Designing a nanobody against a CopC domain-containing protein from Paludibacterium

The target was a CopC domain-containing protein from the bacterium Paludibacterium, and the sequence used may be only one domain of it. CopC domains are best known from bacterial proteins that handle copper.

Target sequence: MPRVPLRQLFGAILLLIAHQTVWAHAHPATMVPAANAAVAAPHEVQMRFTEQLEPALSSIEVSDAQGKKVAGSPSAVDSAAPDTMRRPLPTLATGRYTVKWVAVAKDGHRTHGSYTFNVQ

The binder was a nanobody, a single antibody domain that recognizes its target mainly through three loops, CDR1 to CDR3, with some help from the framework between them. Its residues are numbered here in order along the chain, not by an antibody scheme.

Starting binder sequence: QVQLQESGGGSVQPGGSLTLSCAASGYTSYIKAAGWFRQAPGKENEGVAAIKFSDGITTYADSVKGRFTISRDNAKDTVYLRMNSLKPEDTAIYYCASLIEGPDGDDVKLYWGQGTQVTVSS

Co-folded model of the target and the binder:
Amino acid sequence: MPRVPLRQLFGAILLLIAHQTVWAHAHPATMVPAANAAVAAPHEVQMRFTEQLEPALSSIEVSDAQGKKVAGSPSAVDSAAPDTMRRPLPTLATGRYTVKWVAVAKDGHRTHGSYTFNVQ
Amino acid sequence: QVQLQESGGGSVQPGGSLTLSCAASGYTSYIKAAGWFRQAPGKENEGVAAIKFSDGITTYADSVKGRFTISRDNAKDTVYLRMNSLKPEDTAIYYCASLIEGPDGDDVKLYWGQGTQVTVSS
């Protein structure tokens, strides 16, 4: 009778569990401006995520090339589209900008990341 | 090391009230936001209420609107959940969660308490 090693069966179970936890996290689906885009000075950063967000625990911050946070109103989750978060912007000078985001899904899972765009 | 400690859980009859507290310690910068999540037996974790510290904006799950109030003590790192008109479906373990900026300023982490049981039954 062929023997199946216990480690091979255990490994398959761990892989299935890991796949389930990945599906529970909010990830960026769209970004306006897009990552690495060169654009005219936008009036906001808009991000749509793969899950609905907890508004008080989710945020977008924008920094200039020197690392200084851009002034303006804080980000907010769109009440009519709870997977979408917007960060209003003042008039931006030409240069590179870094977007840092934190997304907390309704079930409490947290993700975060960053990307850049350029203002012409 | 960051710790969140919930207190104020217990058993009450339907229609009763409880206030949960969450005290934060062991951090070196500031709390950006805090909230309460709950998990009933056999159910997924769900957000109940949250508050953003910068502007005081609050959010609530539809199931608790008008009955629950989240607040903070301005002088302390303590967050409260006042729960009124409690129903049997509010029975769950309630978890405090806090977004805290790390000492480097670039790392914002979500920290969790160990949970406090709320039981609503006749």

The structures and the verdicts on binding below all come from computation; nothing was measured at the bench.

The site on the target had two main parts. One was a short helical stretch, Pro55, Ala56 and Leu57, which is small and greasy. The other was a run of strand and loop from Lys100 to His112, with more charge and more exposed backbone. In the starting model, the binder's CDR2 sat over the first part and its CDR3 over the second, while framework residues Asn45 and Gly47 hydrogen-bonded to the target's backbone at Asp107 and Lys106. Each step below was compared with the best design so far, called the reference.

The first step was L110I, in CDR3. After L110I, the binder is predicted to bind much more loosely, so the starting design stayed the reference. Leu110 had packed against the target's Val104 and Arg110. With Ile the model no longer settled on a trustworthy arrangement, so no new contacts can be read. Ile is as greasy as Leu but branches closer to the backbone, so shape may have mattered here.

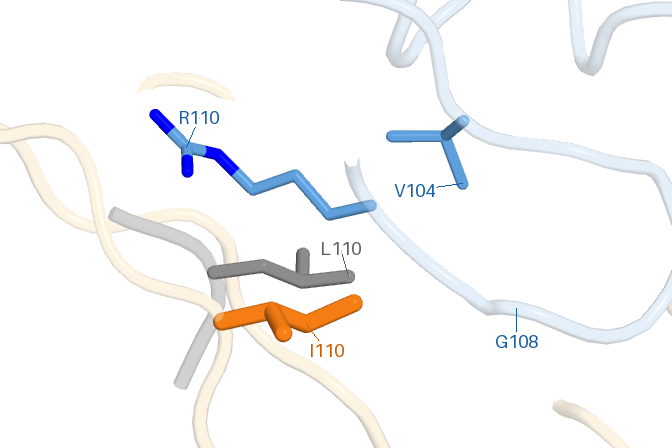
Close-up of L110I, with the old side chain gray, the new one orange and target residues Val104, Gly108 and Arg110 blue. The close-ups each come from a single predicted structure, whose polar contacts are dashed; the description keeps to bonds found in a majority of the models.

The second step was T59W, in CDR2. Scoring T59W suggests far poorer predicted binding to the target, and the reference did not change. Thr59 had rested on the target's Pro55. No reliable placement emerged for Trp, whose large aromatic ring was probably too bulky for the space that Thr had filled.

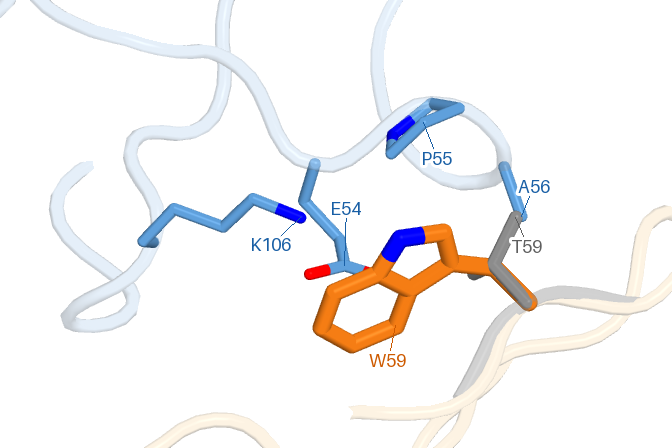
Close-up of T59W, laid onto the earlier design's pose, near target residues Glu54, Pro55, Ala56 and Lys106.

The third step joined three changes, T59R/D106Y/L110F. Scoring of the trio against the target places it far below the running best, and the reference was kept. Before the change, Thr59 touched the target's Pro55, Asp106 formed a salt bridge with its Lys100, and Leu110 packed on its Val104 and Arg110. None of these could be traced in the new model. Because the three were made together, the loss cannot be pinned on any one of them.

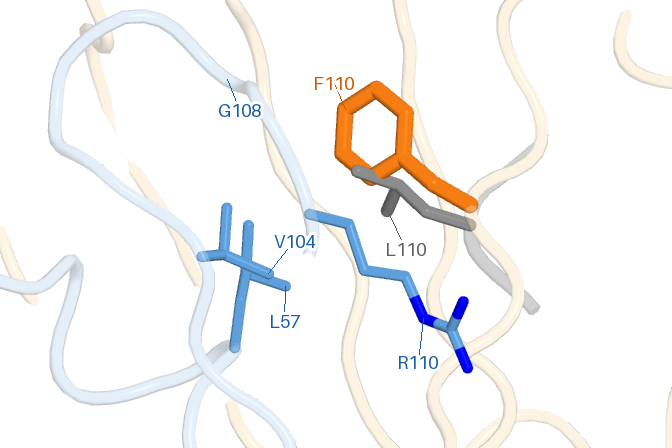
Close-up of L110F from the triple change, laid onto the earlier design's pose, near target residues Leu57, Val104, Gly108 and Arg110.

The fourth step was K52V, in CDR2. After K52V, the binder is expected to bind much more loosely, and the reference stood. The side chain of Lys52 had done two jobs: it lay against the target's Ala56 and hydrogen-bonded to the backbone of its Ser75. Val is short and has no polar group, so it could not make that hydrogen bond, which probably contributed to the loss. The model gave no dependable new contacts.

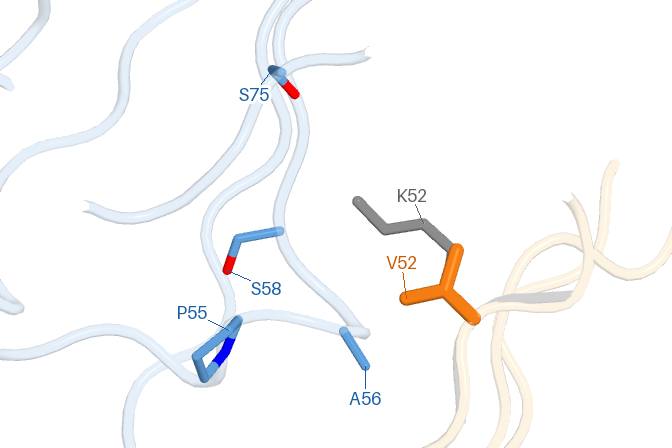
Close-up of K52V, laid onto the earlier design's pose, near target residues Pro55, Ala56, Ser58 and Ser75.

The fifth step was T59L, which returned to the CDR2 position facing the target's Pro55. Scoring T59L suggests far poorer predicted binding to the target, so the reference was unchanged. One might expect a greasy side chain to suit a proline, but the prediction lost its defined interface. Leu is both larger than Thr and without its hydroxyl, and either difference could be to blame.

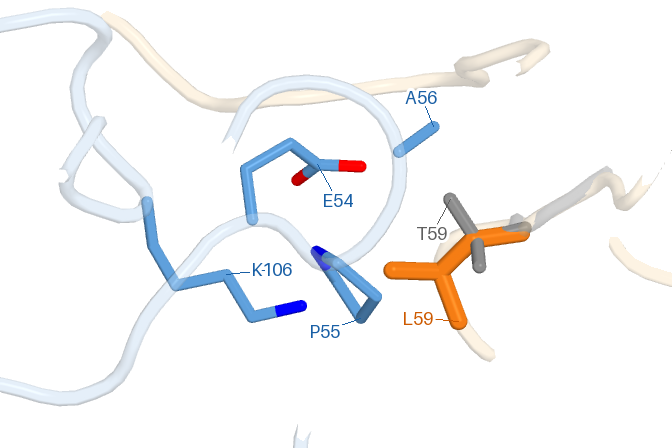
Close-up of T59L, laid onto the earlier design's pose, near target residues Glu54, Pro55, Ala56 and Lys106.

The sixth step was A33I, in CDR1. Scoring of A33I against the target places it far below the running best, and the reference remained. Ala33 had made only light contact with the target's Ala56 and Leu57. Ile offered more greasy surface, yet no credible pose came out; the likeliest reason is that the added bulk did not fit so close to the helix.

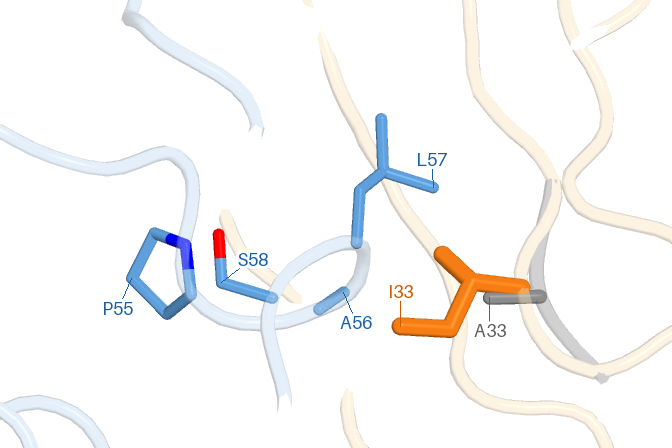
Close-up of A33I, laid onto the earlier design's pose, near target residues Pro55, Ala56, Leu57 and Ser58.

The seventh step was another triple, T59V/V108A/L110G. After these changes, the binder is predicted to bind much more loosely, and the reference held. Thr59 and Leu110 had the contacts already described. Val108, in CDR3, packed on the target's Val102, and its backbone hydrogen-bonded to Arg110. The new model was too uncertain to show which of these survived, and the step alone could not separate the three effects.

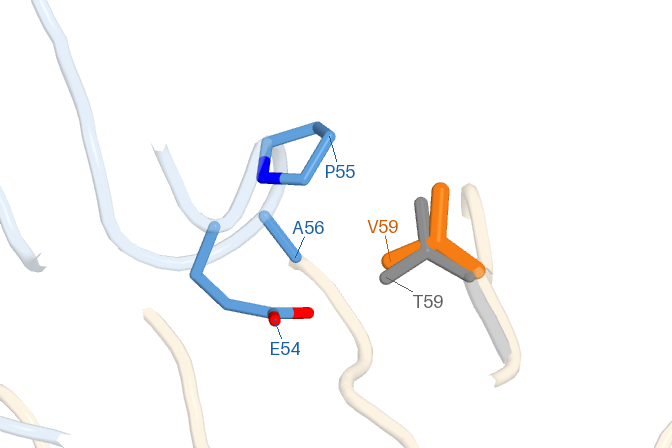
Close-up of T59V from the triple change, laid onto the earlier design's pose, near target residues Glu54, Pro55 and Ala56.

The eighth step was A33L, in CDR1. Scoring A33L suggests far poorer predicted binding to the target, and the reference was retained. As with Ile, the light touch of Ala33 on the target's Ala56 and Leu57 gave way to a model with no clear interface. Two differently shaped greasy side chains had now fared badly here, which fits a shortage of room.

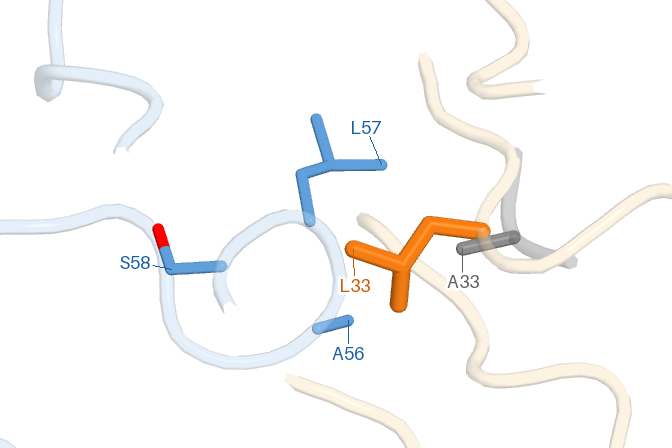
Close-up of A33L, laid onto the earlier design's pose, near target residues Ala56, Leu57 and Ser58.

The ninth step was V108A, in CDR3, this time on its own. Scoring of V108A against the target places it above the running best, so it became the new reference. Ala108 gave up the packing on the target's Val102 but kept the backbone hydrogen bond to Arg110. The side chain contact was apparently dispensable, and a smaller residue may sit more easily here. It also suggests that the trouble in the earlier triple came from its other changes.

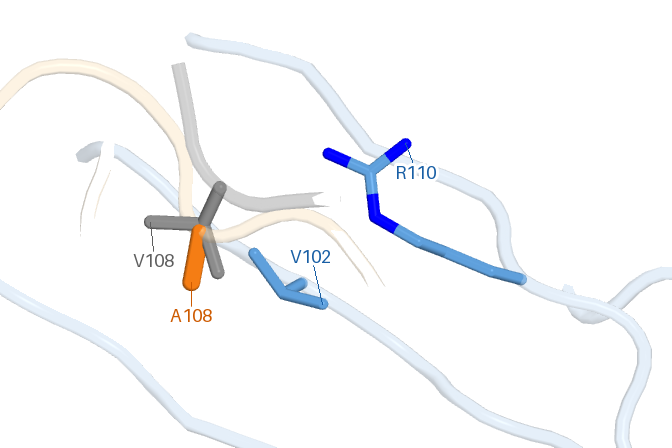
Close-up of V108A near target residues Val102 and Arg110.

The tenth step was A108E, at the same position. After A108E, the binder is predicted to bind more loosely, and the reference stayed with Ala108. On paper Glu did more: it hydrogen-bonded to the target's Ser59, packed on Val102 and kept the backbone bond to Arg110. The contacts therefore do not explain the result. A cost of placing a larger, charged side chain here is one possibility.

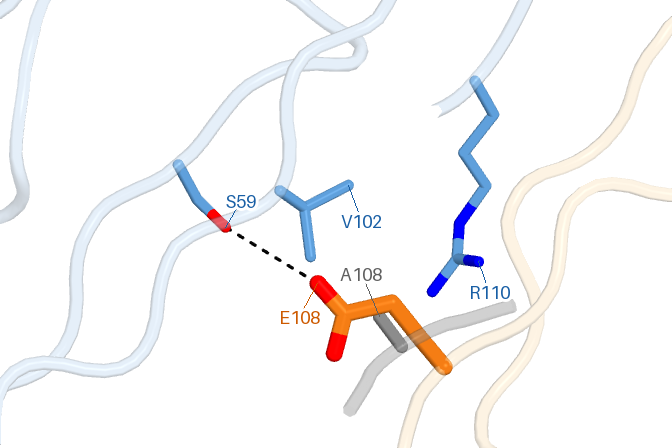
Close-up of A108E near target residues Ser59, Val102 and Arg110.

The eleventh step was I51V/L99V/L110Q. Scoring the trio suggests far poorer predicted binding to the target, so the reference was untouched. Ile51 had only grazed the target's Ala56, Leu99 had packed on Leu57, and Leu110 had packed on Leu57 and Val104. No firm contacts could be assigned afterwards. All three changes trimmed or replaced greasy surface, but their separate shares are unknown.

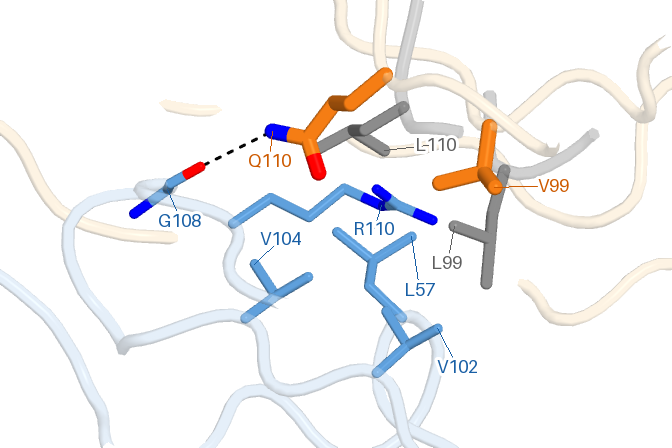
Close-up of L110Q and L99V from the triple change, near target residues Leu57, Val102, Val104, Gly108 and Arg110.

The twelfth step was K52R, in CDR2. Scoring of K52R against the target places it above the running best, and it was carried forward. Arg52 kept both of Lys52's contacts, the packing on the target's Ala56 and the hydrogen bond to Ser75's backbone. Elsewhere, the salt bridge from the binder's Asp106 to the target's Lys100 disappeared. Arg preserves the length and positive charge of Lys, which fits the kept contacts, but nothing listed accounts for the gain.

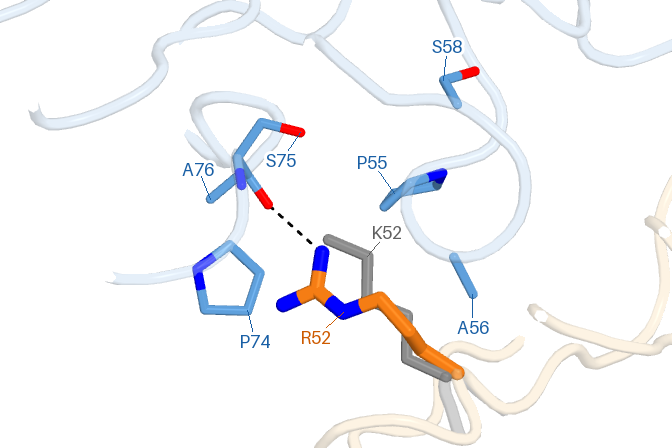
Close-up of K52R near target residues Pro55, Ala56, Ser58, Pro74, Ser75 and Ala76.

The thirteenth step was I57L/D107T/L110M. After these changes, the binder is predicted to bind more tightly, and all three joined the reference. Leu57 of the binder still made only light contact, now with the target's Pro55 as well as Ala56. Thr107 lost Asp107's hydrogen bond to the target's His112 but still packed on it. Met110 kept the packing on Val104 and Arg110, and the binder's Ala50 newly packed on the target's Leu57. Which change brought the benefit cannot be told.

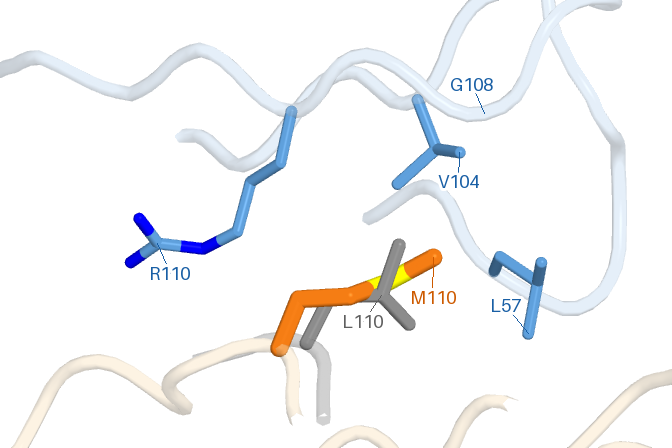
Close-up of L110M from the triple change, near target residues Leu57, Val104, Gly108 and Arg110.

The fourteenth step was A50E/I51N/R52L, all in CDR2. Scoring the trio suggests far poorer predicted binding to the target, and the reference was kept. Ala50 had packed on the target's Leu57, Ile51 had brushed Ala56, and Arg52 had packed on Ala56 and Pro74 while hydrogen-bonding to Ser75's backbone. The altered model showed no settled interface. Leu cannot make Arg52's hydrogen bond, but the other two changes may have done harm too.

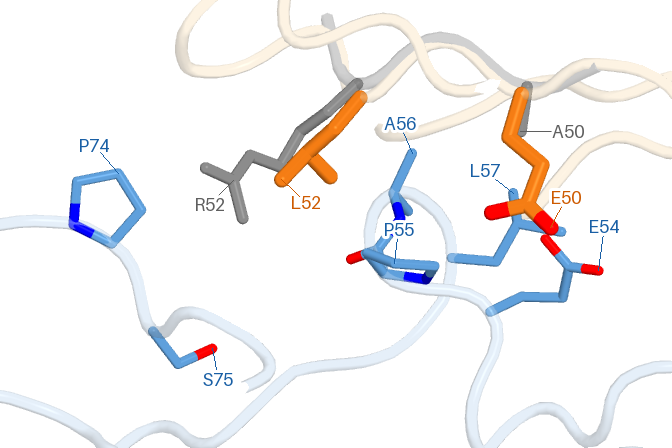
Close-up of R52L and A50E from the triple change, laid onto the earlier design's pose, near target residues Glu54, Pro55, Ala56, Leu57, Pro74 and Ser75.

The fifteenth step was R52L alone. Scoring of R52L against the target places it far below the running best, so Arg52 remained in the reference. This single change was enough to undo the predicted interface. Leu is greasy and could in principle lie against Ala56 and Pro74, so the missing polar, charged end is the likelier reason.

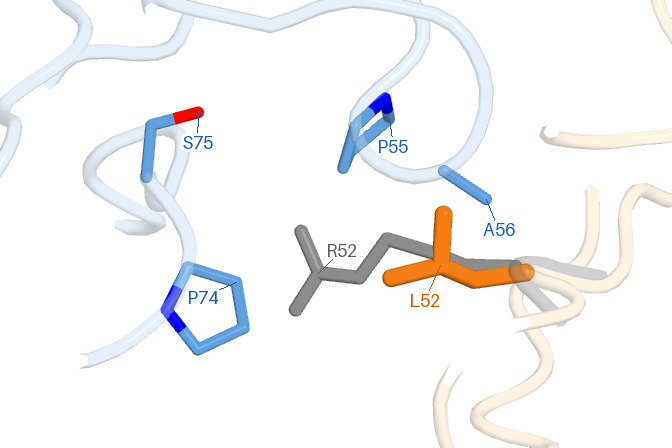
Close-up of R52L, laid onto the earlier design's pose, near target residues Pro55, Ala56, Pro74 and Ser75.

The sixteenth step was T59S, in CDR2. After T59S, the binder is predicted to bind about as before, and the reference kept Thr59. Ser59 still packed on the target's Pro55. Ser is slightly smaller than Thr and shares its hydroxyl, so the similar result is unsurprising.

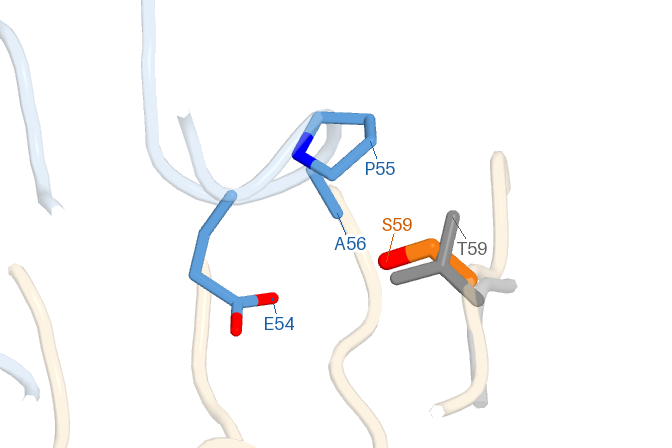
Close-up of T59S near target residues Glu54, Pro55 and Ala56.

The best design overall was therefore the reference from the thirteenth step, carrying V108A, K52R, I57L, D107T and L110M. It was predicted to bind far better than the starting design, with a confidently modelled interface.

Final binder sequence: QVQLQESGGGSVQPGGSLTLSCAASGYTSYIKAAGWFRQAPGKENEGVAAIRFSDGLTTYADSVKGRFTISRDNAKDTVYLRMNSLKPEDTAIYYCASLIEGPDGDTAKMYWGQGTQVTVSS

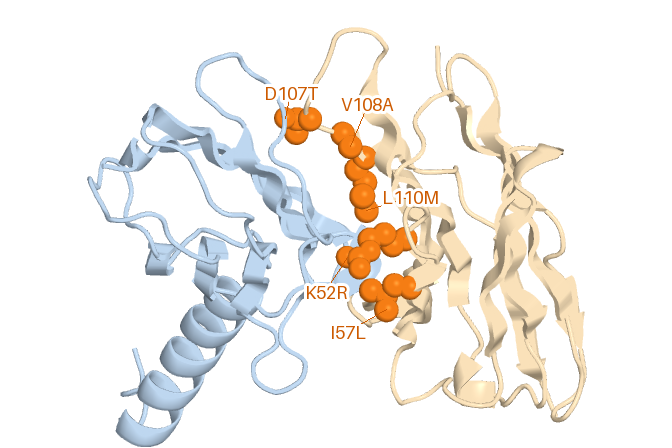
The whole final complex, with the target pale blue, the binder pale orange and the side chains that differ from the start shown as orange spheres.

What does this target want from a binder? Over the helical stretch, the predictions favor small residues at 33 and 59: Ala33, where Ile and Leu both failed, and Thr or Ser at 59, where Trp and Leu failed alone. Position 52 needs a long, positively charged side chain that can reach Ser75's backbone; Arg was favored over Lys, and Val and Leu should be avoided. Leu99 and Ala50 both pack on the target's Leu57 and are sensible to keep, though they were changed only in company.

Over the strands, the predictions favor a small residue at 108, with Ala ahead of both Val and Glu, while its backbone bonds to Arg110. Position 110 seems to want a flexible, greasy side chain: Leu served, Met came in with a favorable group, and Ile failed alone. Phe, Gly and Gln there appeared only in losing groups, so the case against them is weaker. Framework residues Asn45 and Gly47, which hold the target's backbone, were never tested and are best left alone. So is Glu101, whose salt bridge with the target's Lys69 appears in the final model. The broader lesson is that an added contact is no guarantee of a better prediction, as A108E showed.